Client: This site mixes greasy methionine, leucine and aromatic side chains with charged lysines, arginines and glutamates. How can a small binder cover the first kind without stranding the charges of the second?

The target is a carboxymuconolactone decarboxylase family protein from Macrococcus: MNYNYMQENKELMNFMLKGESLIARSNIDEELSELIKLNISEINGCEYCIKMHIGELRRLNVDEEKISEIRDYNTSELYSEKERITLKFTEGINVIKDFGDYDKIKQLMEYFTEKDIIDLILITNNINSWNRYNIITEKA

The starting minibinder has 77 residues: QTEDEDIEAILDFMSEVVELADQGAPDEDYRKAAQDLLKKVPDSMKRVVRTGIYVAPFNLDPGVDSEKIQKILLEEV

This is the structural model for those sequences.
């Protein structure tokens, strides 16, 4: 595509950055936010976003082995139960038509308030939107 | 300062980076732009600034080294 949405659409950038500001002000810790973003970027195949979020996890001093095991989070001993259930939930809602396991929401509430769960949805929506813009525009 | 004003400052910074790239500005101009932005926004907005750096609307003429520019900016934040 020839349309550079990052340069040509300041209103869209304002909207997306407000989403990032809400995420930054949430009670969801930064490492967990970056793990969610990395996992969804891996699933969607956004190479630029994968590189970006690996870089951010390194800046946060996350162990390289933990970063490399992101797609194995369900079985990796480097991931806590809170991290596993969070990654499973956000992965599951990324393609919402197949989501039907509302018992997972009860499990989340052992770790999260209802507002925190809404913020997990926000993180999922924002990263999925960034991935779609970059993939469709050929990583502008 | 409000969140809306913080976000506008970040957007203005992203536009300034594009202008500096169009001008072929020296590395020091990018560092100063980042330092000046950090004086305007609270520390809590640094994560949003970093997002802006990654997604900034760079003018990508073949001669512009956008990875170098991003590295310089990320070092300041």
């Amino acid at each position: 595509m020839n349309y550079n949405y990052m340069q040509e659409n300041k209103e869209l950038m304002n909207f997306m950055l407000k989403g990032e500001s809400l995420i930054a002000r949430s009670n969801i810790d930064e490492e967990l936010s970056e793990l969610i973003k990395l996992n969804i970027s891996e699933i969607n195949g956004c190479e630029y976003c994968i590189k970006m979020h690996i870089g951010e996890l390194r800046r946060l001093n996350v162990d390289e082995e933990k970063i490399s095991e992101i797609r194995d989070y369900n079985t990796s001993e480097l991931y806590s139960e809170k991290e596993r259930i969070t990654l499973k939930f956000t992965e599951g809602i990324n393609v919402i038509k197949d989501f039907g396991d509302y018992d997972k929401i009860k499990q989340l509430m052992e770790y999260f308030t209802e507002k925190d769960i809404i913020d997990l949805i926000l993180i999922t929506n924002n990263i999925n939107s960034w991935n779609r813009y970059n993939i469709i525009t050929e990583k502008a | 300062q409000t969140e809306d004003e913080d976000i506008e400052a970040i957007l203005d910074f992203m536009s300034e980076v594009v202008e500096l790239a169009d001008q072929g500005a020296p590395d020091e101009d990018y560092r100063k732009a980042a330092q000046d932005l950090l004086k305007k926004v609270p520390d809590s907005m640094k994560r949003v600034v970093r997002t802006g750096i990654y997604v900034a609307p760079f003018n990508l003429d073949p001669g512009v080294d956008s990875e170098k520019i991003q590295k310089i900016l990320l070092e300041e934040v």

Consultant: It begins by laying helices 1 and 3 against a mostly helical surface. Every structure and outcome here is computed by a model, with nothing measured in a lab. Each round's replacements are made in the binder, on the best design so far, and judged against that design.

Client: Does E8G with A56V improve complementarity with the target?

Consultant: No, predicted binding is essentially unchanged. Glycine gives up helix 1's salt bridge from Glu8 to target Lys10, which suggests that bridge is dispensable. In helix 3, Ala56 only grazes target Met6, and valine finds no lasting contact. Neither replacement is kept.

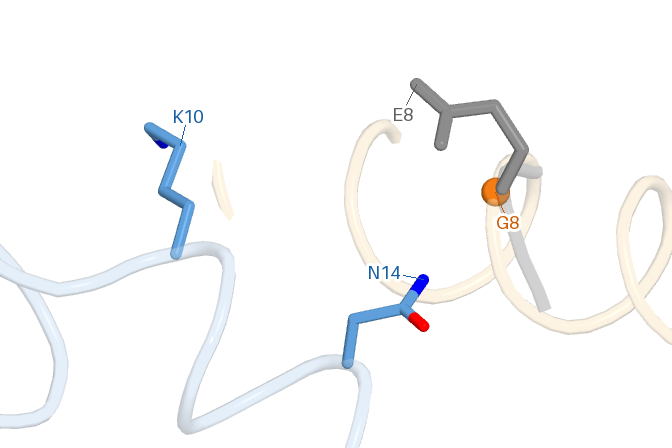
E8G near target Lys10 and Asn14, with old side chains gray, new ones orange and target residues blue in all close-ups. The close-ups each come from a single predicted structure, whose polar contacts are dashed; a bond that most other predictions lack is treated as absent in the text.

Client: Is E3R with P57H likely to harm binding?

Consultant: No, it is likely neutral, and both are dropped. Glu3 in helix 1 hydrogen-bonds to target Ser21 and pairs with Arg25; arginine rests against Arg25 despite their like charges. In helix 3, histidine trades proline's contacts with target Met6 and Gln7 for Tyr48.

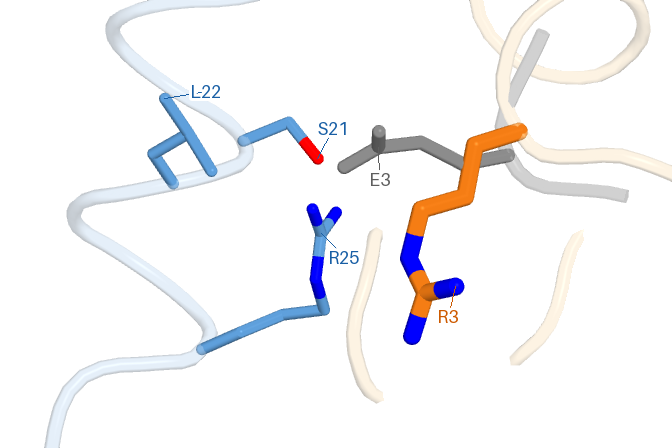
E3R beside target Ser21, Leu22 and Arg25.

Client: Do L11A and M14F give the target a stronger partner?

Consultant: No, a weaker one is predicted, so neither stays. Leu11 in helix 1 lies across target Lys10, Met13, Asn14 and Leu17, while alanine reaches only Lys10. Phenylalanine loses Met14's faint touch on target Leu17. Lost nonpolar coverage at 11 is the likelier cause, though this pair cannot isolate it.

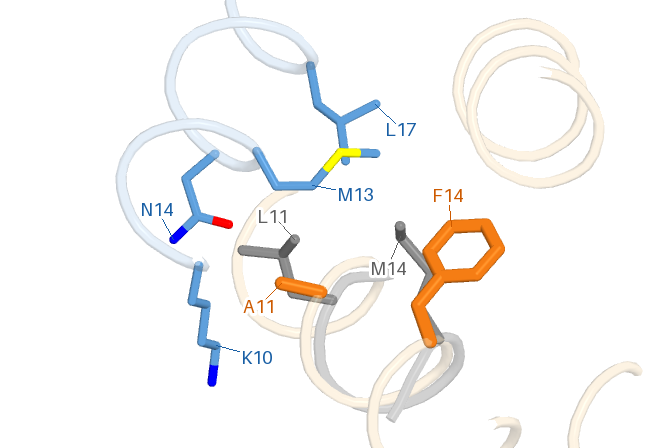
L11A and M14F with target Lys10, Met13, Asn14 and Leu17.

Client: Do T51K and A56V raise, lower or preserve binding?

Consultant: They preserve it in the model and are set aside. Thr51 in helix 3 sits against target Leu17, Glu20 and Trp130. Lysine keeps those neighbors and adds Met52, perhaps because its long hydrocarbon stem can pack there. Val56 again has no stable partner.

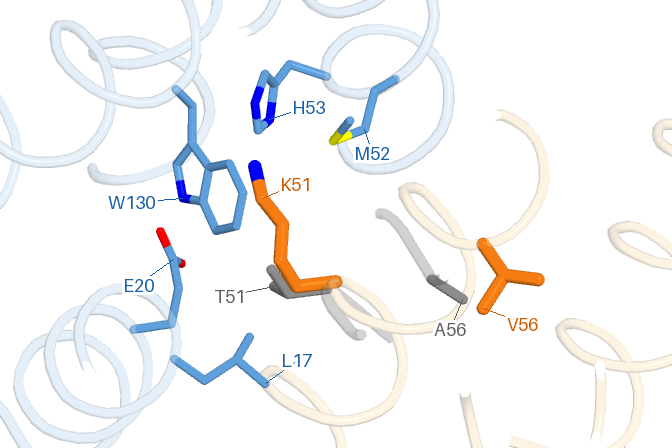
T51K and A56V with target Leu17, Glu20, Met52 and Trp130.

Client: Does I7D with Y54F improve the fit?

Consultant: No, computed binding holds about level, and neither is retained. Ile7 in helix 1 covers target Asn14, Leu17 and Lys18; aspartate instead forms salt bridges to Lys18 and Arg25 and a hydrogen bond to Ser21. In helix 3, phenylalanine keeps Tyr54's contact with target Met52 but lacks the hydroxyl to bond with Glu56. Gains and losses may cancel.

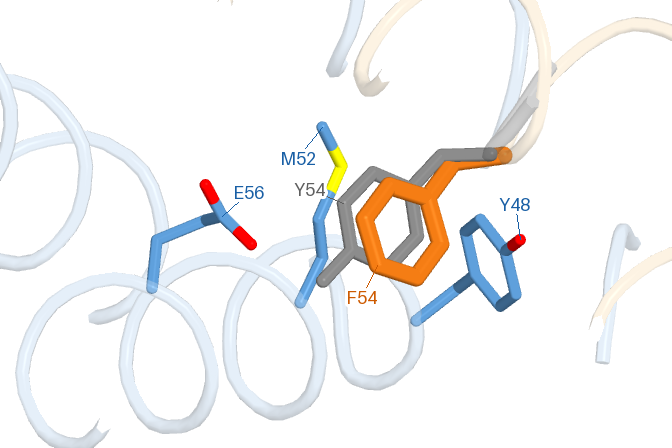
Y54F near target Tyr48, Met52 and Glu56.

Client: Is I7Q with L11N likely to be harmful?

Consultant: Yes, likely harmful, so both are discarded. Gln7 touches target Lys18 and hydrogen-bonds to Ser21, while Asn11 retains only Asn14. Neither reaches target Leu17 as the originals do, and Met13 loses its contact with position 11. As in the alanine round, removing Leu11 accompanies a decline, suggesting this patch prefers a sizeable hydrophobic partner.

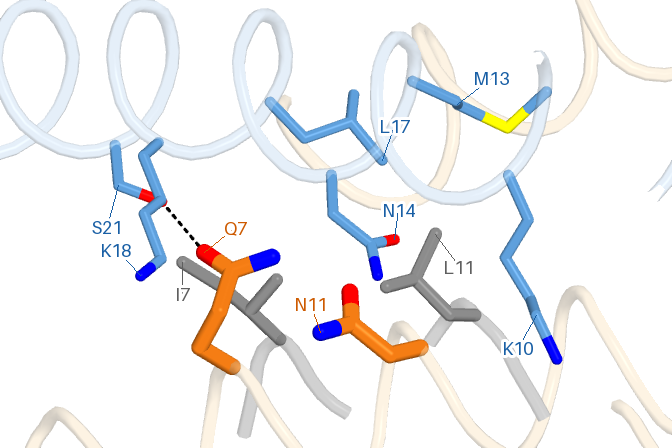
I7Q and L11N with target Met13, Asn14, Leu17, Lys18 and Ser21.

Client: Would D12N with V55I make a stronger partner?

Consultant: No, an equivalent one by prediction, and the best design so far stands. In helix 1, Asp12's salt bridge to target Lys10 becomes a hydrogen bond. In helix 3, isoleucine keeps Val55's contacts with target Met6 and Trp130 and adds Met13. Both preserve much of the original chemistry, which may explain the tolerance.

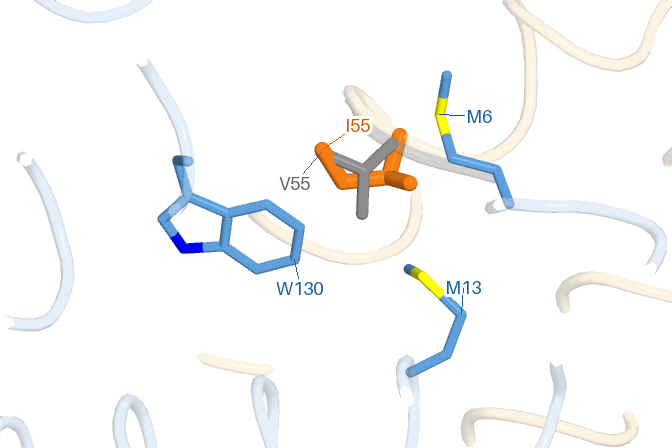
V55I among target Met6, Met13 and Trp130.

Client: Which way do I10R and T51N move binding?

Consultant: They lower it sharply in the prediction and are rejected. The model cannot place the binder with confidence, so there are no new contacts to read. Ile10 in helix 1 only brushes target Leu17, so arginine might disturb the binder's own packing; asparagine might also suit target Leu17 and Trp130 poorly. Either could be responsible.

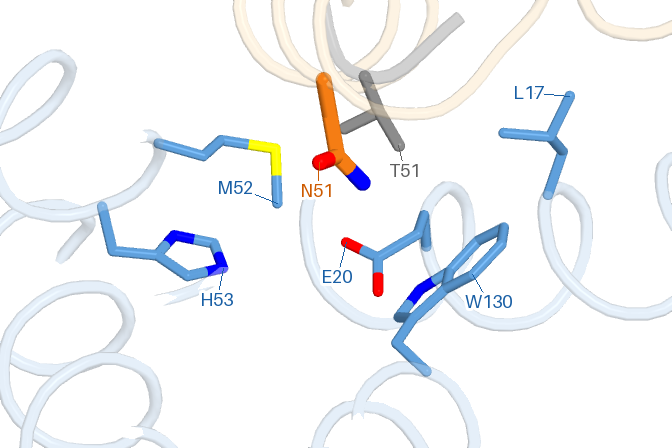
T51N with target Leu17, Glu20, Met52 and Trp130.

Client: Does T51V with P57K improve complementarity?

Consultant: Yes, predicted binding improves, and this becomes the best design so far. Valine swaps threonine's hydroxyl for a methyl, staying against target Glu20 and Trp130 but leaving Leu17. Lys57 holds no steady contact, while binder Asn59 now meets target Met6. A greasier position 51 could help, as could freeing helix 3 of proline; the credit cannot be divided.

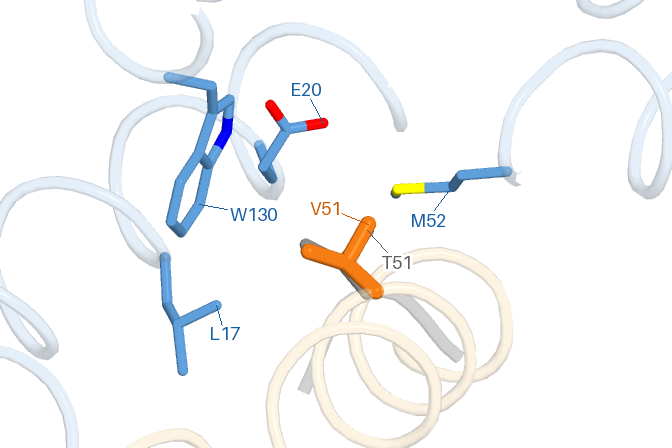
T51V with target Leu17, Glu20, Met52 and Trp130.

Client: Is E3M likely to hurt?

Consultant: No, it is likely neutral, and Glu3 stays. Methionine lies against target Ser21 and Arg25 in place of glutamate's hydrogen bond and salt bridge. Those polar bonds apparently add little, perhaps because water competes for them.

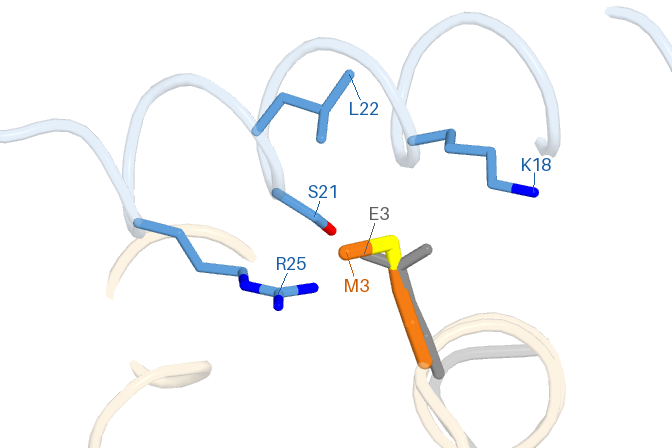
E3M near target Lys18, Ser21 and Arg25.

Client: Do V51T and D61S give the target a stronger partner?

Consultant: No, the model rates it equivalent, so neither is adopted. Threonine touches target Leu17 instead of valine's Glu20 and Trp130. Loop position 61 has no regular partner as aspartate or serine. Since restoring threonine costs nothing evident here, valine alone is a doubtful explanation for the earlier gain.

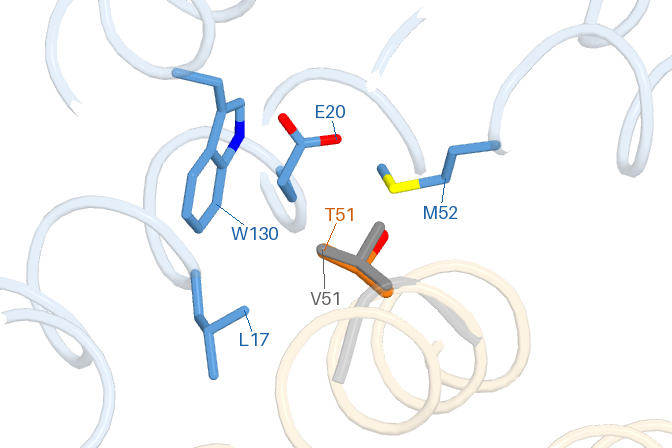
V51T with target Leu17, Glu20, Met52 and Trp130.

Client: Do E3D and R50W raise, lower or preserve binding?

Consultant: They lower predicted binding and are left behind. Asp3 keeps glutamate's bonds and adds a salt bridge to target Lys18. Arg50 in helix 3 pairs with target Glu30 and Glu56, despite nearby Arg59; tryptophan merely leans on Glu56 and Arg59. Binder Tyr54 also loses its hydrogen bond to Glu56. Given position 3's tolerance, I suspect those acids miss the positive charge.

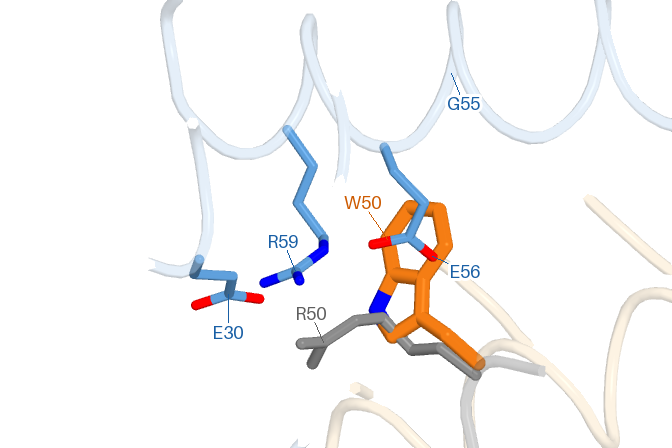
R50W with target Glu30, Glu56 and Arg59.

Client: Does E3K improve the interface?

Consultant: No, modelled binding is about the same, and it is not kept. Lysine abandons glutamate's contacts with target Ser21 and Arg25, but neighboring binder Thr2 hydrogen-bonds to both, possibly compensating.

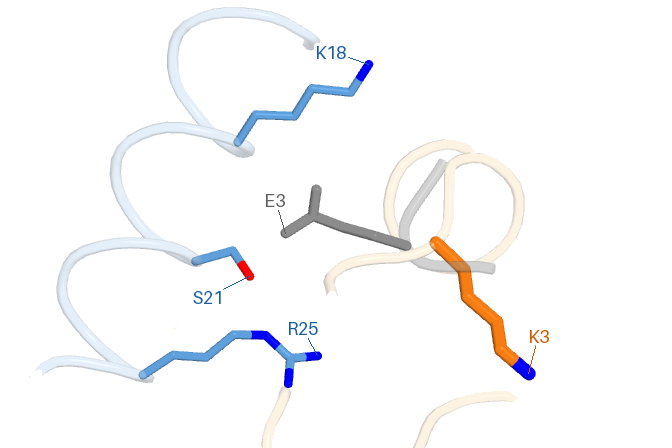
E3K near target Lys18, Ser21 and Arg25.

Client: Is E3H with Y54K likely to be harmful?

Consultant: Yes, likely very harmful, so both go. His3 still bonds to target Ser21 and touches Arg25, without the salt bridge. Lys54 keeps tyrosine's contacts with target Met52 and Glu56, gaining a salt bridge to Glu56 and hydrogen bonds involving Tyr48 and Met52. These contacts do not explain the drop. With position 3 so permissive, losing the aromatic ring at 54 is the main suspect.

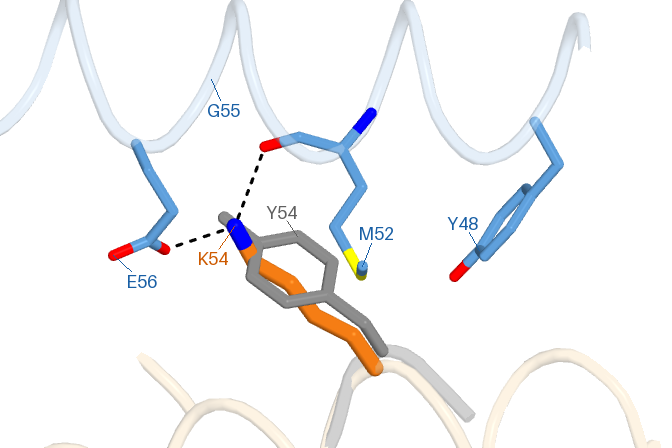
Y54K with target Tyr48, Met52 and Glu56.

Client: Do G52A and F58H make a stronger partner?

Consultant: Yes, a stronger one is predicted, and both carry forward. Position 52 has no persistent target contact either way, but alanine may steady helix 3. Further along, Phe58 touches target Tyr48 and Asn134; histidine keeps a ring against Tyr48 and hydrogen-bonds to Glu138, which phenylalanine's side chain cannot do. Binder Asn59 also gains a backbone hydrogen bond with target Gln7. Either replacement could account for the gain.

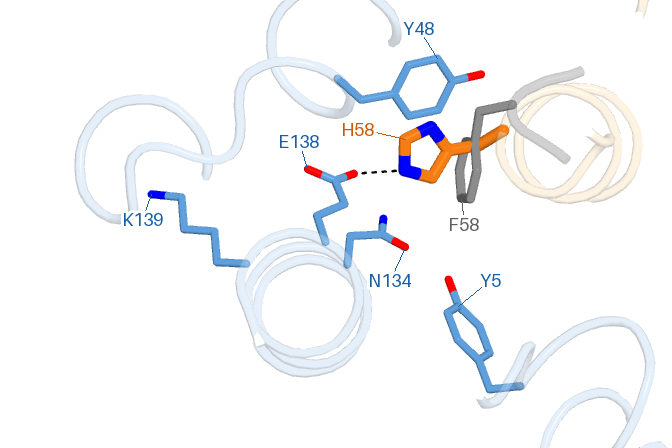
F58H with target Tyr48, Asn134 and Glu138.

Client: Does V48K raise, lower or preserve binding?

Consultant: It lowers computed binding greatly, so valine stays. Val48 in helix 3 nestles against target Leu17, Glu20 and Ser21. Lysine keeps only Ser21, with a hydrogen bond, and binder His58 loses its bond to target Glu138. A long, charged side chain seems to displace close packing and unsettle the helix's seating.

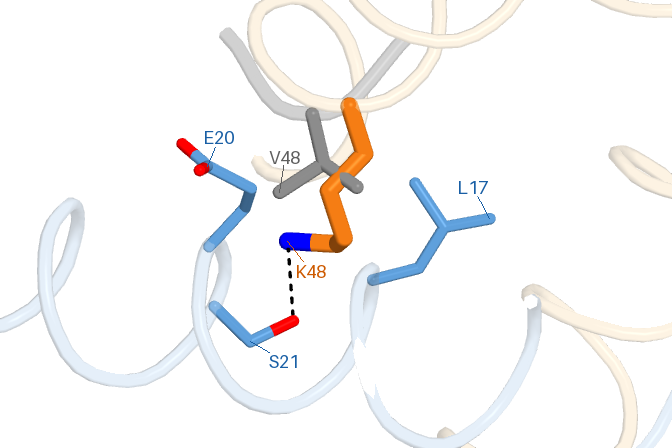
V48K with target Leu17, Glu20 and Ser21.

Client: Does E8M improve complementarity?

Consultant: No, predicted binding hardly moves, and Glu8 remains. Methionine just skims target Asn14, and the salt bridges from binder Glu8 and Asp12 to target Lys10 both vanish. Again, that charge pairing appears optional.

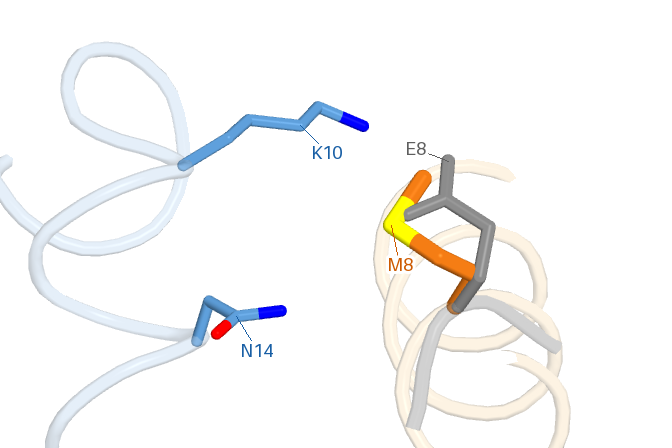
E8M near target Lys10 and Asn14.

Client: Is K57A likely to harm binding?

Consultant: No, it is likely beneficial, and it is kept. Lys57 by now rests on target Tyr48, whereas alanine has no steady contact. Its neighbors gain instead: binder Ala56 meets target Met6, Asn59 shifts its packing from target Asn4 to Tyr5, and Asp61 hydrogen-bonds to target Gln7. A small, helix-friendly residue may let this stretch settle closer.

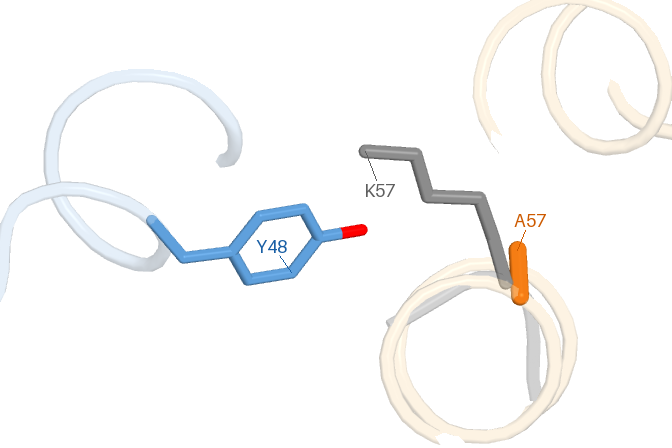
K57A beside target Tyr48.

Client: Which design is best overall?

Consultant: The one carrying T51V, G52A, P57A and F58H, all in helix 3. It is predicted to bind far better than the start, with a confidently modelled interface.

Its sequence is: QTEDEDIEAILDFMSEVVELADQGAPDEDYRKAAQDLLKKVPDSMKRVVRVAIYVAAHNLDPGVDSEKIQKILLEEV

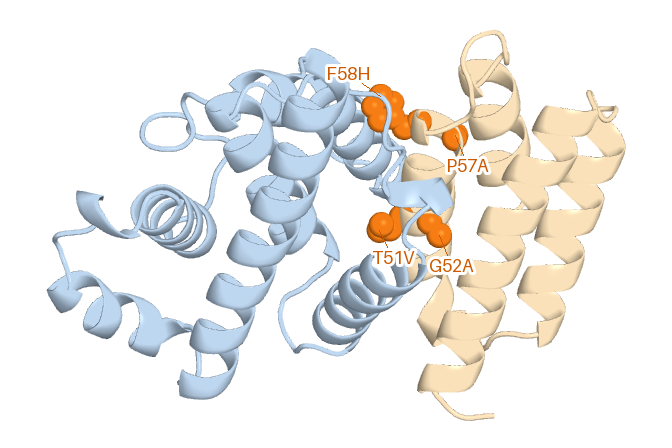
The final complex, with the target pale blue, the binder pale orange and side chains that differ from the start as orange spheres.

Client: So what does this target want from a binder?

Consultant: The predictions favor a nonpolar center: compact Val48 against target Leu17, Glu20 and Ser21, Leu11 over target Met13 and Leu17, and valine or isoleucine at 55 against target Met6 and Trp130. Around it, they favor Arg50 facing target Glu56, an aromatic ring at 54 over target Met52, and His58 reaching target Glu138, with alanines at 52 and 57 in the helix. Only the preferences at 48 and 57 rest on single replacements; the others are inferred from pairs.

Binder positions 3 and 8 tolerate varied chemistry, and 51 accepts valine, threonine or lysine in the combinations tried. The predictions argue against lysine at 48 or 54, small or polar residues at 11, tryptophan at 50, and Arg10 combined with Asn51. Above all, they discourage giving up central packing for an extra polar bond.